# Side-chain replacements in an antibody Fv against bacterial glutaredoxin

Target, bacterial glutaredoxin: MVSVVLYSRPGCGLCDEARAVIVAERARMPFAFEEIDISGDDALELAFGIRIPVVVVDGSEAFEIAVEPRAFADAVRR

Starting Fv, with heavy (HC) and light (LC) chains each numbered sequentially: VH: QITLKESGPTLVKPTQTLTLTCTFSGFSLTTGRGKVSWIRQPPGKALEWLALINGNGSTENNPSLKSRLTVTKDTSKNQVVLTMTNMDPVDTATYYCARIDTNQIIDYWGQGTLVTVSS VL: DIQMTQSPSSLSTSVGDRVTITCRASQGISLLLAWYQQKPGKAPKLLIYEAGNLESGVASRFSGSGSGTDFTFTISSLQPEDVATYFCQQDFRTPFTFGQGTKLEIK

Modelled complex:
Amino acid sequence: MVSVVLYSRPGCGLCDEARAVIVAERARMPFAFEEIDISGDDALELAFGIRIPVVVVDGSEAFEIAVEPRAFADAVRR
Amino acid sequence: QITLKESGPTLVKPTQTLTLTCTFSGFSLTTGRGKVSWIRQPPGKALEWLALINGNGSTENNPSLKSRLTVTKDTSKNQVVLTMTNMDPVDTATYYCARIDTNQIIDYWGQGTLVTVSS
Amino acid sequence: DIQMTQSPSSLSTSVGDRVTITCRASQGISLLLAWYQQKPGKAPKLLIYEAGNLESGVASRFSGSGSGTDFTFTISSLQPEDVATYFCQQDFRTPFTFGQGTKLEIK
């Protein structure tokens, strides 16, 4: 079972776009999905703050900043 | 079982500050996962999203009301507090708190509390 | 802000009838739309999330479809307990916004 995690922040337009890509692909092929808000967490801000949105697929960072739909679909199909 | 309940005054005079408390159970505001949101509904009108707060205390307010709204939390009591300044009769509404889950969906709502703003 | 336009504003029909309500977003929102049921004096109850997914514990006669800007909510066979107001809501981008609602009544 594929697991997808999106690291995001409220008010982040690129994060909204990433979520839309993820949800659209999830409608075609089921996978586990969780979004984590990094706001106000010093460790998460340090790790991801300048790179959001960050998409992790099965524990490996797969995308940052821009999430291209075809590339995302390919990443979750493996 | 997840529950949320709003408490606070039901009558406020124009220009006063409203303070509402959301007390919830069955979940916790943990780092990065889940949020509590405030939403209101004027009598017979559409719902209006007001604000949200995450487990770390970071917030986002509706831009149309941004300077009037403050949202804070007390994690030890499972409470979130909305403060809204300079109340006006047009702010008369039922006020709800609700949970936002880890997929960013509003899934559980409190019963709501009617706040009337009148002289 | 993303405007949600819902139709019809009210509907009166018979038990057993198929009910269809539509919602249109002022810009593309992918599948990031929810449908709620609200009975008088009560909070909204989530029925459908991500346009077409049935919330746990919700009757199978409720369904949703659509993507982008045009969405449809359906009750396959209206029951007496379905008398309520129904709202769509986008969760694509803050501020989250709601349709004006459709008041459903039984003849």

All structures and binding outcomes here are computed predictions, with no measurement behind them.

## HC Glu60Asp + LC Phe92Leu

In the starting design, our first reference, HC Glu60 touches target Pro10, and LC Phe92 lies against target Asp16 and Ala20. Predicted binding is essentially unchanged, so the reference stays. Asp60 still reaches Pro10. Leu92 keeps Asp16 and loses Ala20, while its backbone hydrogen-bonds to target Arg19. Nearby, LC Leu32 gains contact with Arg19 and LC Arg93 loses its salt bridge to target Glu17, so gains and losses may cancel.

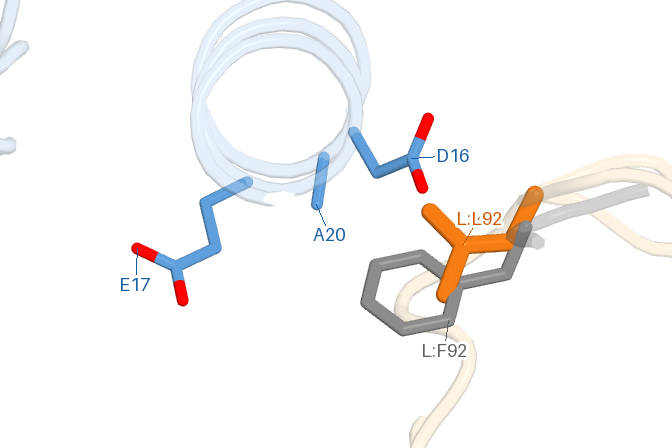
LC Phe92Leu beside target Asp16, Glu17 and Ala20, with the old side chain gray, the new one orange and the target blue. Here and below, any dashes link polar atoms that lie close in one sampled model; a bond that most other predictions lack is treated as absent in the text.

## HC Gln104Glu + LC Leu31Gly

HC Gln104 rests against target Arg19 and Glu35, and LC Leu31 against target Val23. Predicted affinity is much lower, and the variant cannot be placed reliably. Plausibly, the new carboxylate repels Glu35, or glycine gives up useful hydrophobic contact.

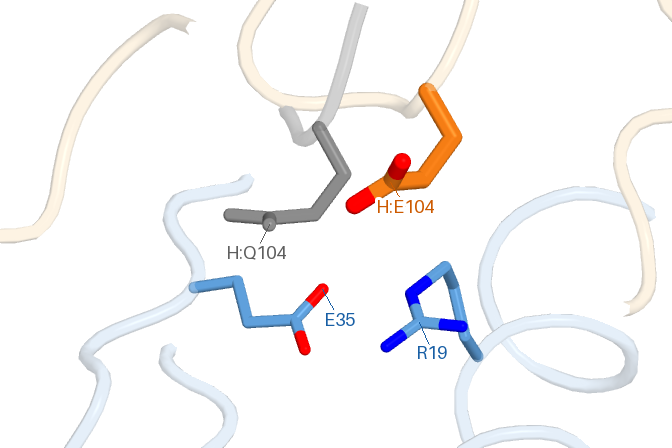
HC Gln104Glu with target Arg19 and Glu35.

## LC Leu32Tyr + LC Phe92Leu

Both residues face a target helix, Leu32 at Ala20 and Val23, and Phe92 at Asp16 and Ala20. The modelled interface deteriorates sharply, leaving no dependable binding geometry. Since Leu92 was tolerated earlier, suspicion falls on Tyr32, whose ring may be too large for this space.

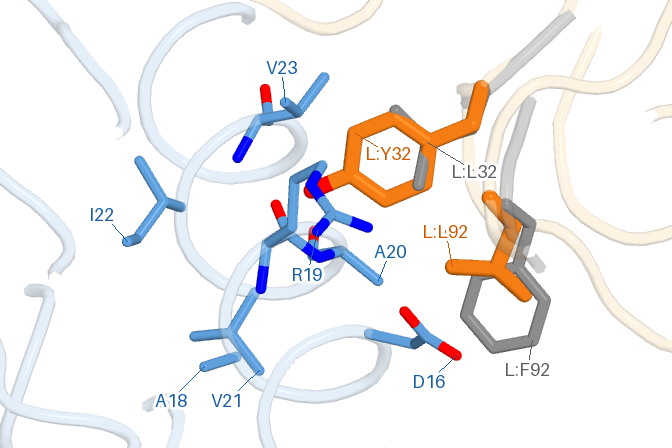
LC Leu32Tyr + LC Phe92Leu overlaid on the reference pose, near target Asp16, Arg19, Ala20 and Val23.

## HC Ser58Ala + HC Asn103Gln

HC Ser58 touches target Ser39, while HC Asn103 hydrogen-bonds to target Arg26 and leans on Phe33. Predicted binding is improved, and this variant becomes the reference. Those contacts all survive, and Gln103 adds a hydrogen bond to the Phe33 backbone. Its extra methylene probably supplies the reach, although Ala58 may share the credit.

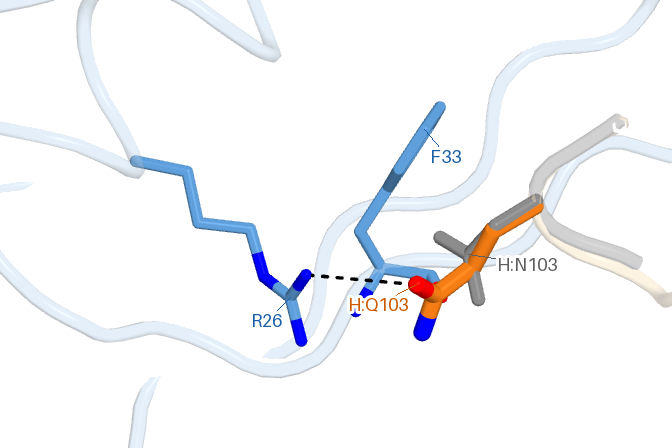
HC Asn103Gln with target Arg26 and Phe33.

## HC Thr102Asp + LC Leu32Ile

HC Thr102 forms a backbone-to-backbone hydrogen bond with target Glu35, and LC Leu32 covers target Ala20 and Val23. Together the replacements are predicted to be harmful. Ile32 keeps its contacts and adds target Arg19. Asp102 retains the backbone bond but brings negative charge close to target Glu34, which no longer packs against HC Arg33. Repulsion is the likeliest explanation.

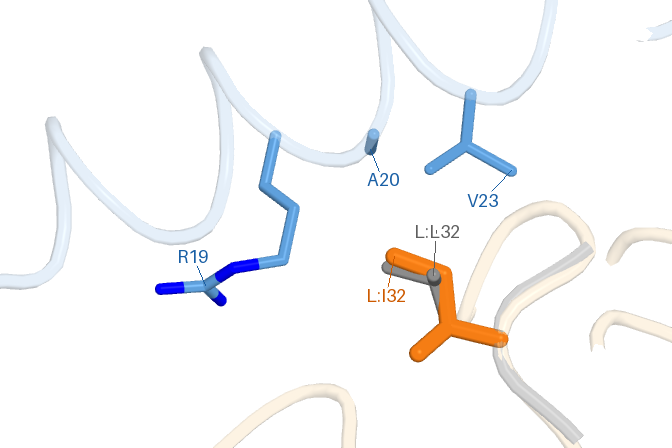
LC Leu32Ile with target Arg19, Ala20 and Val23.

## LC Ser30Gly + LC Arg93Tyr

LC Ser30 sits against target Ala20, and LC Arg93 forms salt bridges with target Asp16 and Glu17. Predicted binding is greatly reduced, and no trustworthy pose emerges. Tyrosine cannot offer the positive charge that suits this acidic patch, which may explain the loss. Glycine could also loosen its own loop.

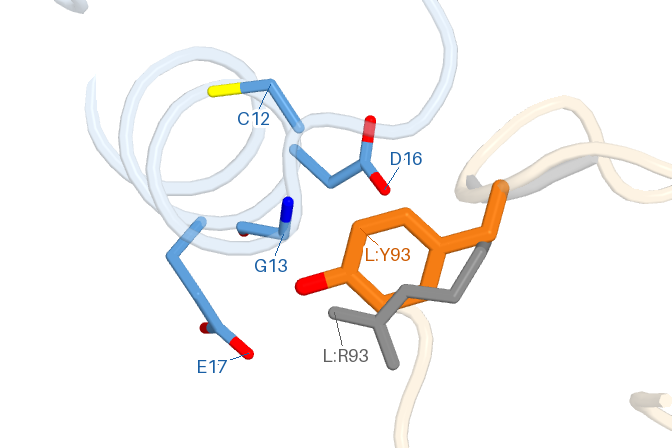
LC Arg93Tyr overlaid on the reference pose, with target Cys12, Gly13, Asp16 and Glu17.

## HC Asn54Lys + LC Phe92Lys

HC Asn54 hydrogen-bonds to target Asp37 and the Ser39 backbone. LC Phe92 contacts target Asp16, Glu17 and Ala20, with its backbone bonded to Arg19. Predicted affinity is far lower, and the binder's placement is uncertain. Nearby acids do not guarantee that lysine fits: it probably reproduces neither the amide's hydrogen bonds nor the ring's packing.

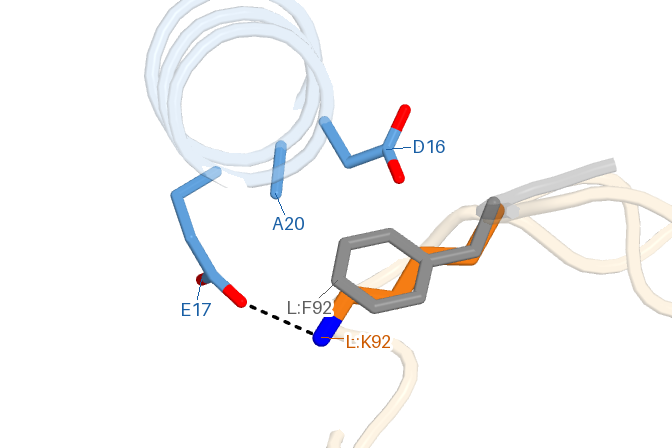
LC Phe92Lys with target Asp16, Glu17 and Ala20.

## HC Thr102Ser + LC Ser30Ala

HC Thr102 pairs with the backbone of target Glu35, and LC Ser30 touches target Ala20. The modelled interface improves, making this the new reference. Ser102 keeps the backbone bond and also meets target Glu34. Ala30 stays on Ala20, while LC Leu31 gains target Ala24. Smaller side chains may let the loops settle closer, though their contributions cannot be separated.

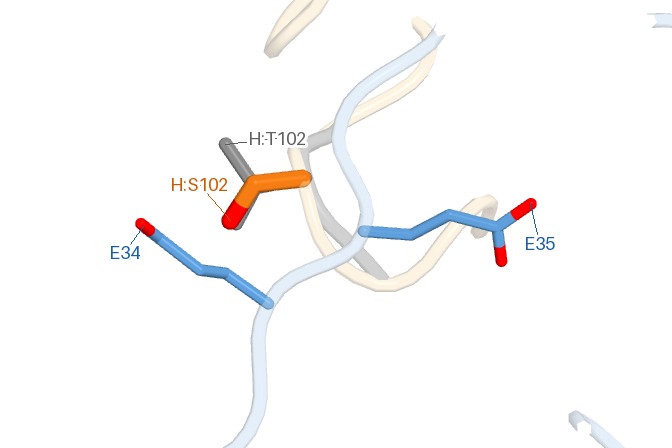
HC Thr102Ser with target Glu34 and Glu35.

## HC Arg33Glu + HC Glu60Gln

HC Arg33 lies along target Glu34 and Ile36, forming a salt bridge with the former, while HC Glu60 only grazes target Pro10. Predicted binding is reduced. Gln60 sits against Pro10, but Glu33 finds no lasting partner. Packing is also lost between HC Gln103 and target Phe33, and between LC Leu31 and target Ala24. Reversing the charge beside an acidic strand is the probable cause.

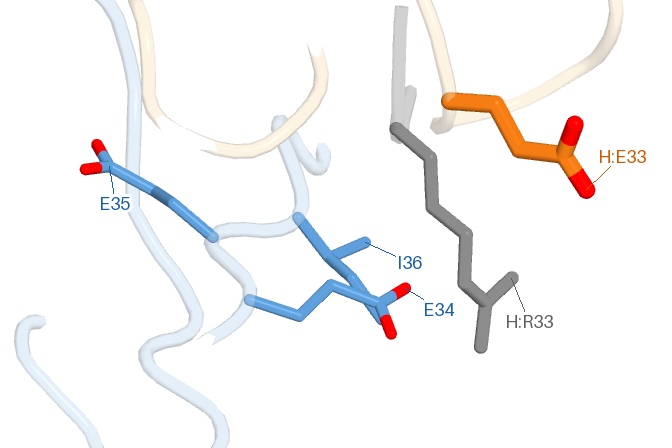
HC Arg33Glu with target Glu34, Glu35 and Ile36.

## HC Gly34Asp

HC Gly34 makes no persistent contact with the target. Its replacement is predicted to be harmless, and the reference is retained. The aspartate does not engage the target either, which presumably explains why its charge matters little.

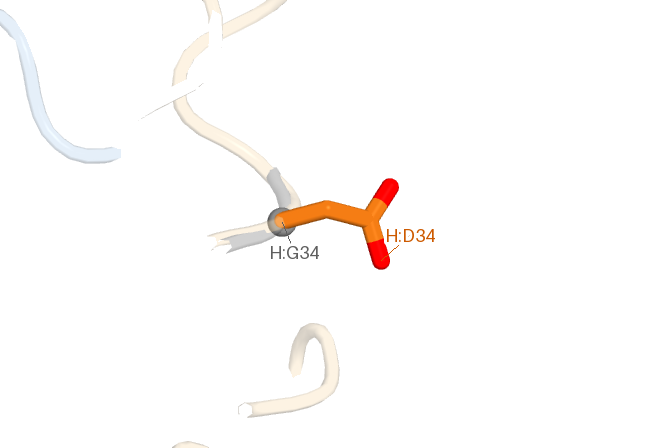
HC Gly34Asp, with no target residue near enough to draw.

## HC Arg33Trp + HC Ser102Arg

Both residues touch target Glu34. Arg33 supplies the salt bridge and also meets Ile36, while Ser102 bonds to the Glu35 backbone. Predicted affinity is about the same, so neither replacement is kept. Trp33 spreads over target Val5, Glu34, Glu35 and Ile36, and Arg102 takes over the salt bridge while preserving the backbone bond. Apparently, another loop can supply the positive charge.

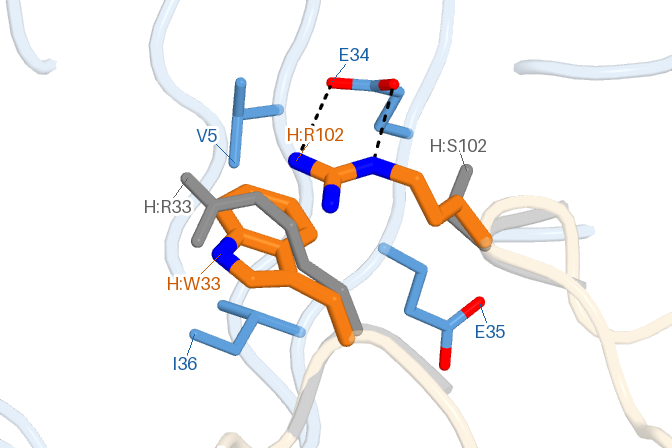
HC Arg33Trp + HC Ser102Arg with target Val5, Glu34, Glu35 and Ile36.

## HC Asn54His + LC Phe92Leu

HC Asn54 hydrogen-bonds to target Asp37 and Ser39, and LC Phe92 spans target Asp16, Glu17 and Ala20. This pair is predicted to be very harmful. His54 touches Asp37 without those hydrogen bonds, and HC Lys35 loses its hold on the same aspartate. Leu92 gives up Glu17 and Ala20. Given the earlier tolerance of Leu92, the likelier problem is histidine disrupting the polar network around Asp37.

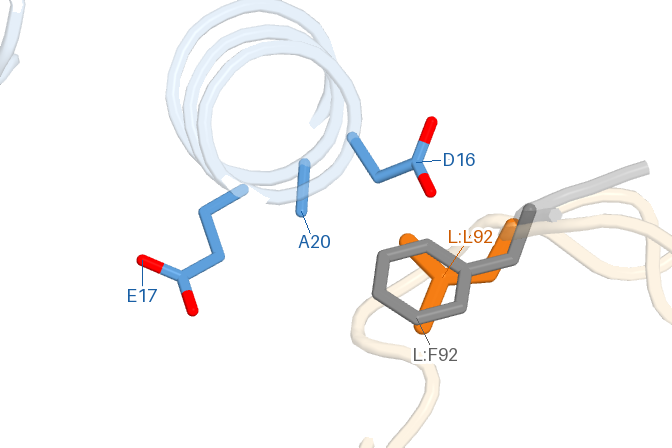
LC Phe92Leu with target Asp16, Glu17 and Ala20.

## HC Glu60His

HC Glu60 just brushes target Pro10. With histidine, predicted affinity is higher, and the variant becomes the reference. His60 rests against the proline, plausibly because a flat ring complements it better than a carboxylate does. Elsewhere, LC Arg93 gains a hydrogen bond to the target Gly13 backbone. The gain comes despite HC Lys35 losing its salt bridge to target Asp37, and LC Leu31 its contact with target Ala24.

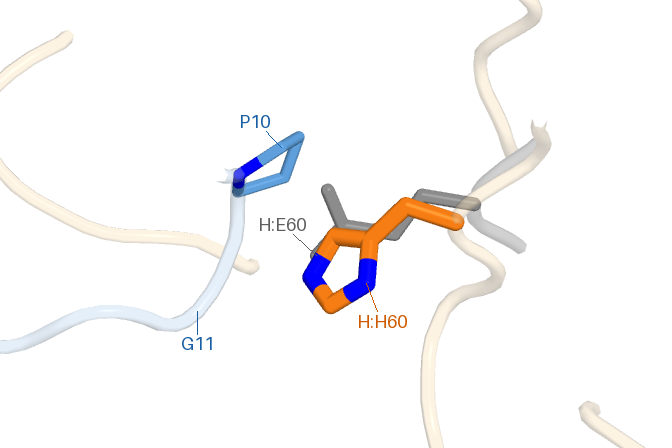
HC Glu60His with target Pro10 and Gly11.

## HC Gly32Asp + HC Arg33Asn

HC Gly32 bonds backbone to backbone with target Asp37, while HC Arg33 pairs with target Glu34 and touches Ile36. The modelled interface deteriorates. Asp32 loses the backbone bond, perhaps repelled by Asp37. Asn33 hydrogen-bonds to Glu34 but provides neither the salt bridge nor the packing, so both replacements may contribute.

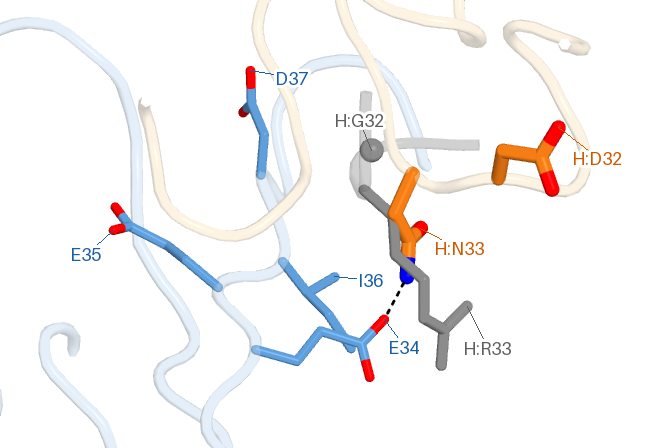
HC Gly32Asp + HC Arg33Asn with target Glu34, Glu35, Ile36 and Asp37.

## HC Ser102Thr + LC Asp91Glu

HC Ser102 holds the backbone of target Glu35, and LC Asp91 scarcely reaches target Arg19. Predicted binding is effectively unchanged, and the reference stands. Thr102 keeps the backbone bond and touches target Glu34, while Glu91 remains peripheral. Either small hydroxyl residue seems acceptable at HC 102, which cautions against crediting serine alone for the earlier gain.

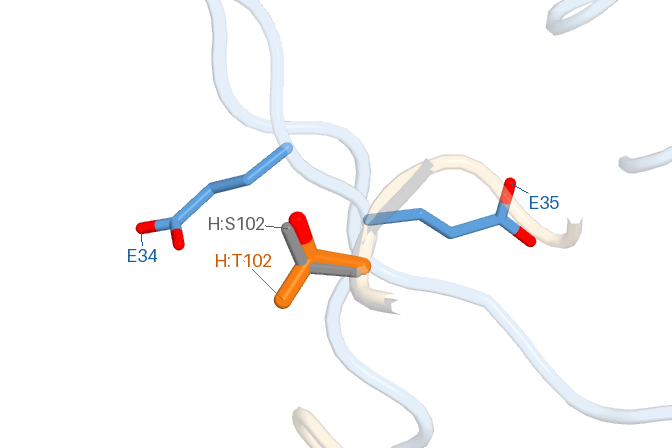
HC Ser102Thr with target Glu34 and Glu35.

## LC Glu50Asp

LC Glu50 lies against target Val23. Shortening it is predicted to be neutral, and the replacement is not adopted. Asp50 maintains that contact. The starting design's salt bridge from Glu50 to target Arg26 is already absent in the reference, so the extra length probably offers little.

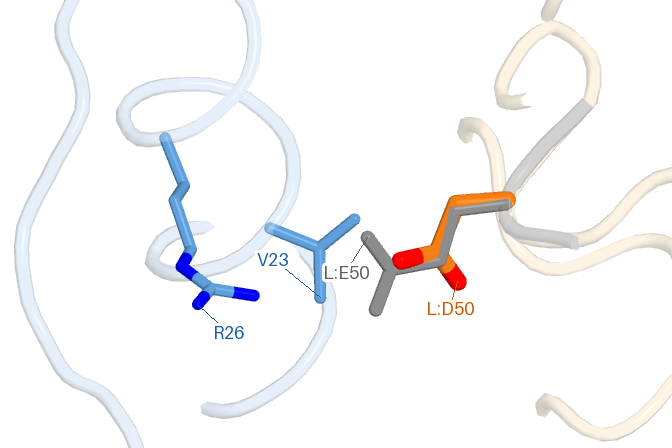
LC Glu50Asp with target Val23 and Arg26.

## HC Gln104Asn + LC Asp91Asn

HC Gln104 contacts target Arg19 and Glu35, while LC Asp91 skims Arg19. The modelled interface holds roughly steady, leaving the reference in place. Asn104 keeps only Arg19, Asn91 remains marginal, and LC Arg93 loses its bond to target Gly13. The lost contacts appear dispensable here, and a shorter neutral amide seems adequate at HC 104.

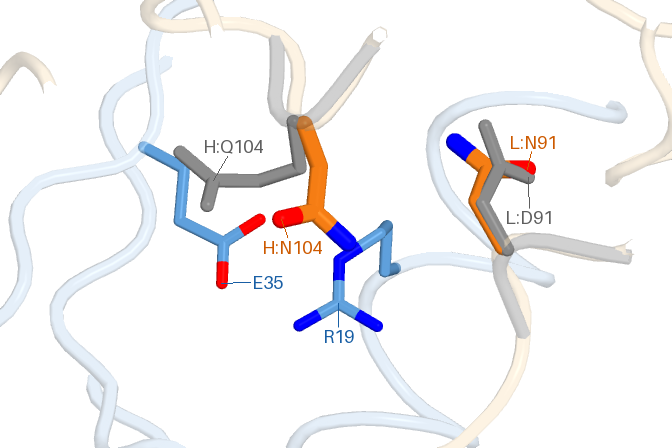
HC Gln104Asn + LC Asp91Asn with target Arg19 and Glu35.

## The resulting design

The best design carries HC Ser58Ala + HC Glu60His + HC Thr102Ser + HC Asn103Gln + LC Ser30Ala. Its predicted binding is greatly improved over the start, and its interface is modelled with confidence.

Final sequence: VH: QITLKESGPTLVKPTQTLTLTCTFSGFSLTTGRGKVSWIRQPPGKALEWLALINGNGATHNNPSLKSRLTVTKDTSKNQVVLTMTNMDPVDTATYYCARIDSQQIIDYWGQGTLVTVSS VL: DIQMTQSPSSLSTSVGDRVTITCRASQGIALLLAWYQQKPGKAPKLLIYEAGNLESGVASRFSGSGSGTDFTFTISSLQPEDVATYFCQQDFRTPFTFGQGTKLEIK

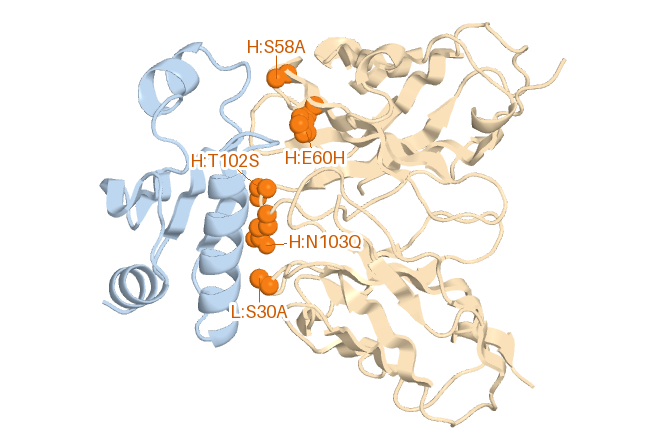
The final complex, with the target pale blue, the binder pale orange and side chains that differ from the start as orange spheres.

## What this target wants from a binder

Along the target strand from Phe33 to Asp37, the predictions favor backbone pairing through HC Gly32 and HC 102, where serine or threonine serves. They also favor a positive partner for target Glu34, supplied by HC Arg33 or, alongside HC Trp33, by HC Arg102. Neutral amides suit the polar sites: HC Asn54 for target Asp37 and Ser39, HC Gln103 for Arg26 and Phe33, and glutamine or asparagine at HC 104 for Arg19. Histidine at HC 60 suits target Pro10 and is the only gain traced to a single replacement.

On the target helix, the favored arrangement has alanine at LC 30, leucines at LC 31 and 32 over Ala20 and Val23, phenylalanine or leucine at LC 92, and LC Arg93 beside Asp16.

The predictions argue against acids at HC 32, 33, 102 and 104, larger residues at HC 54, glycine at LC 30 or 31, tyrosine at LC 32 or 93, and lysine at LC 92. Each of these warnings rests on paired replacements and remains an inference.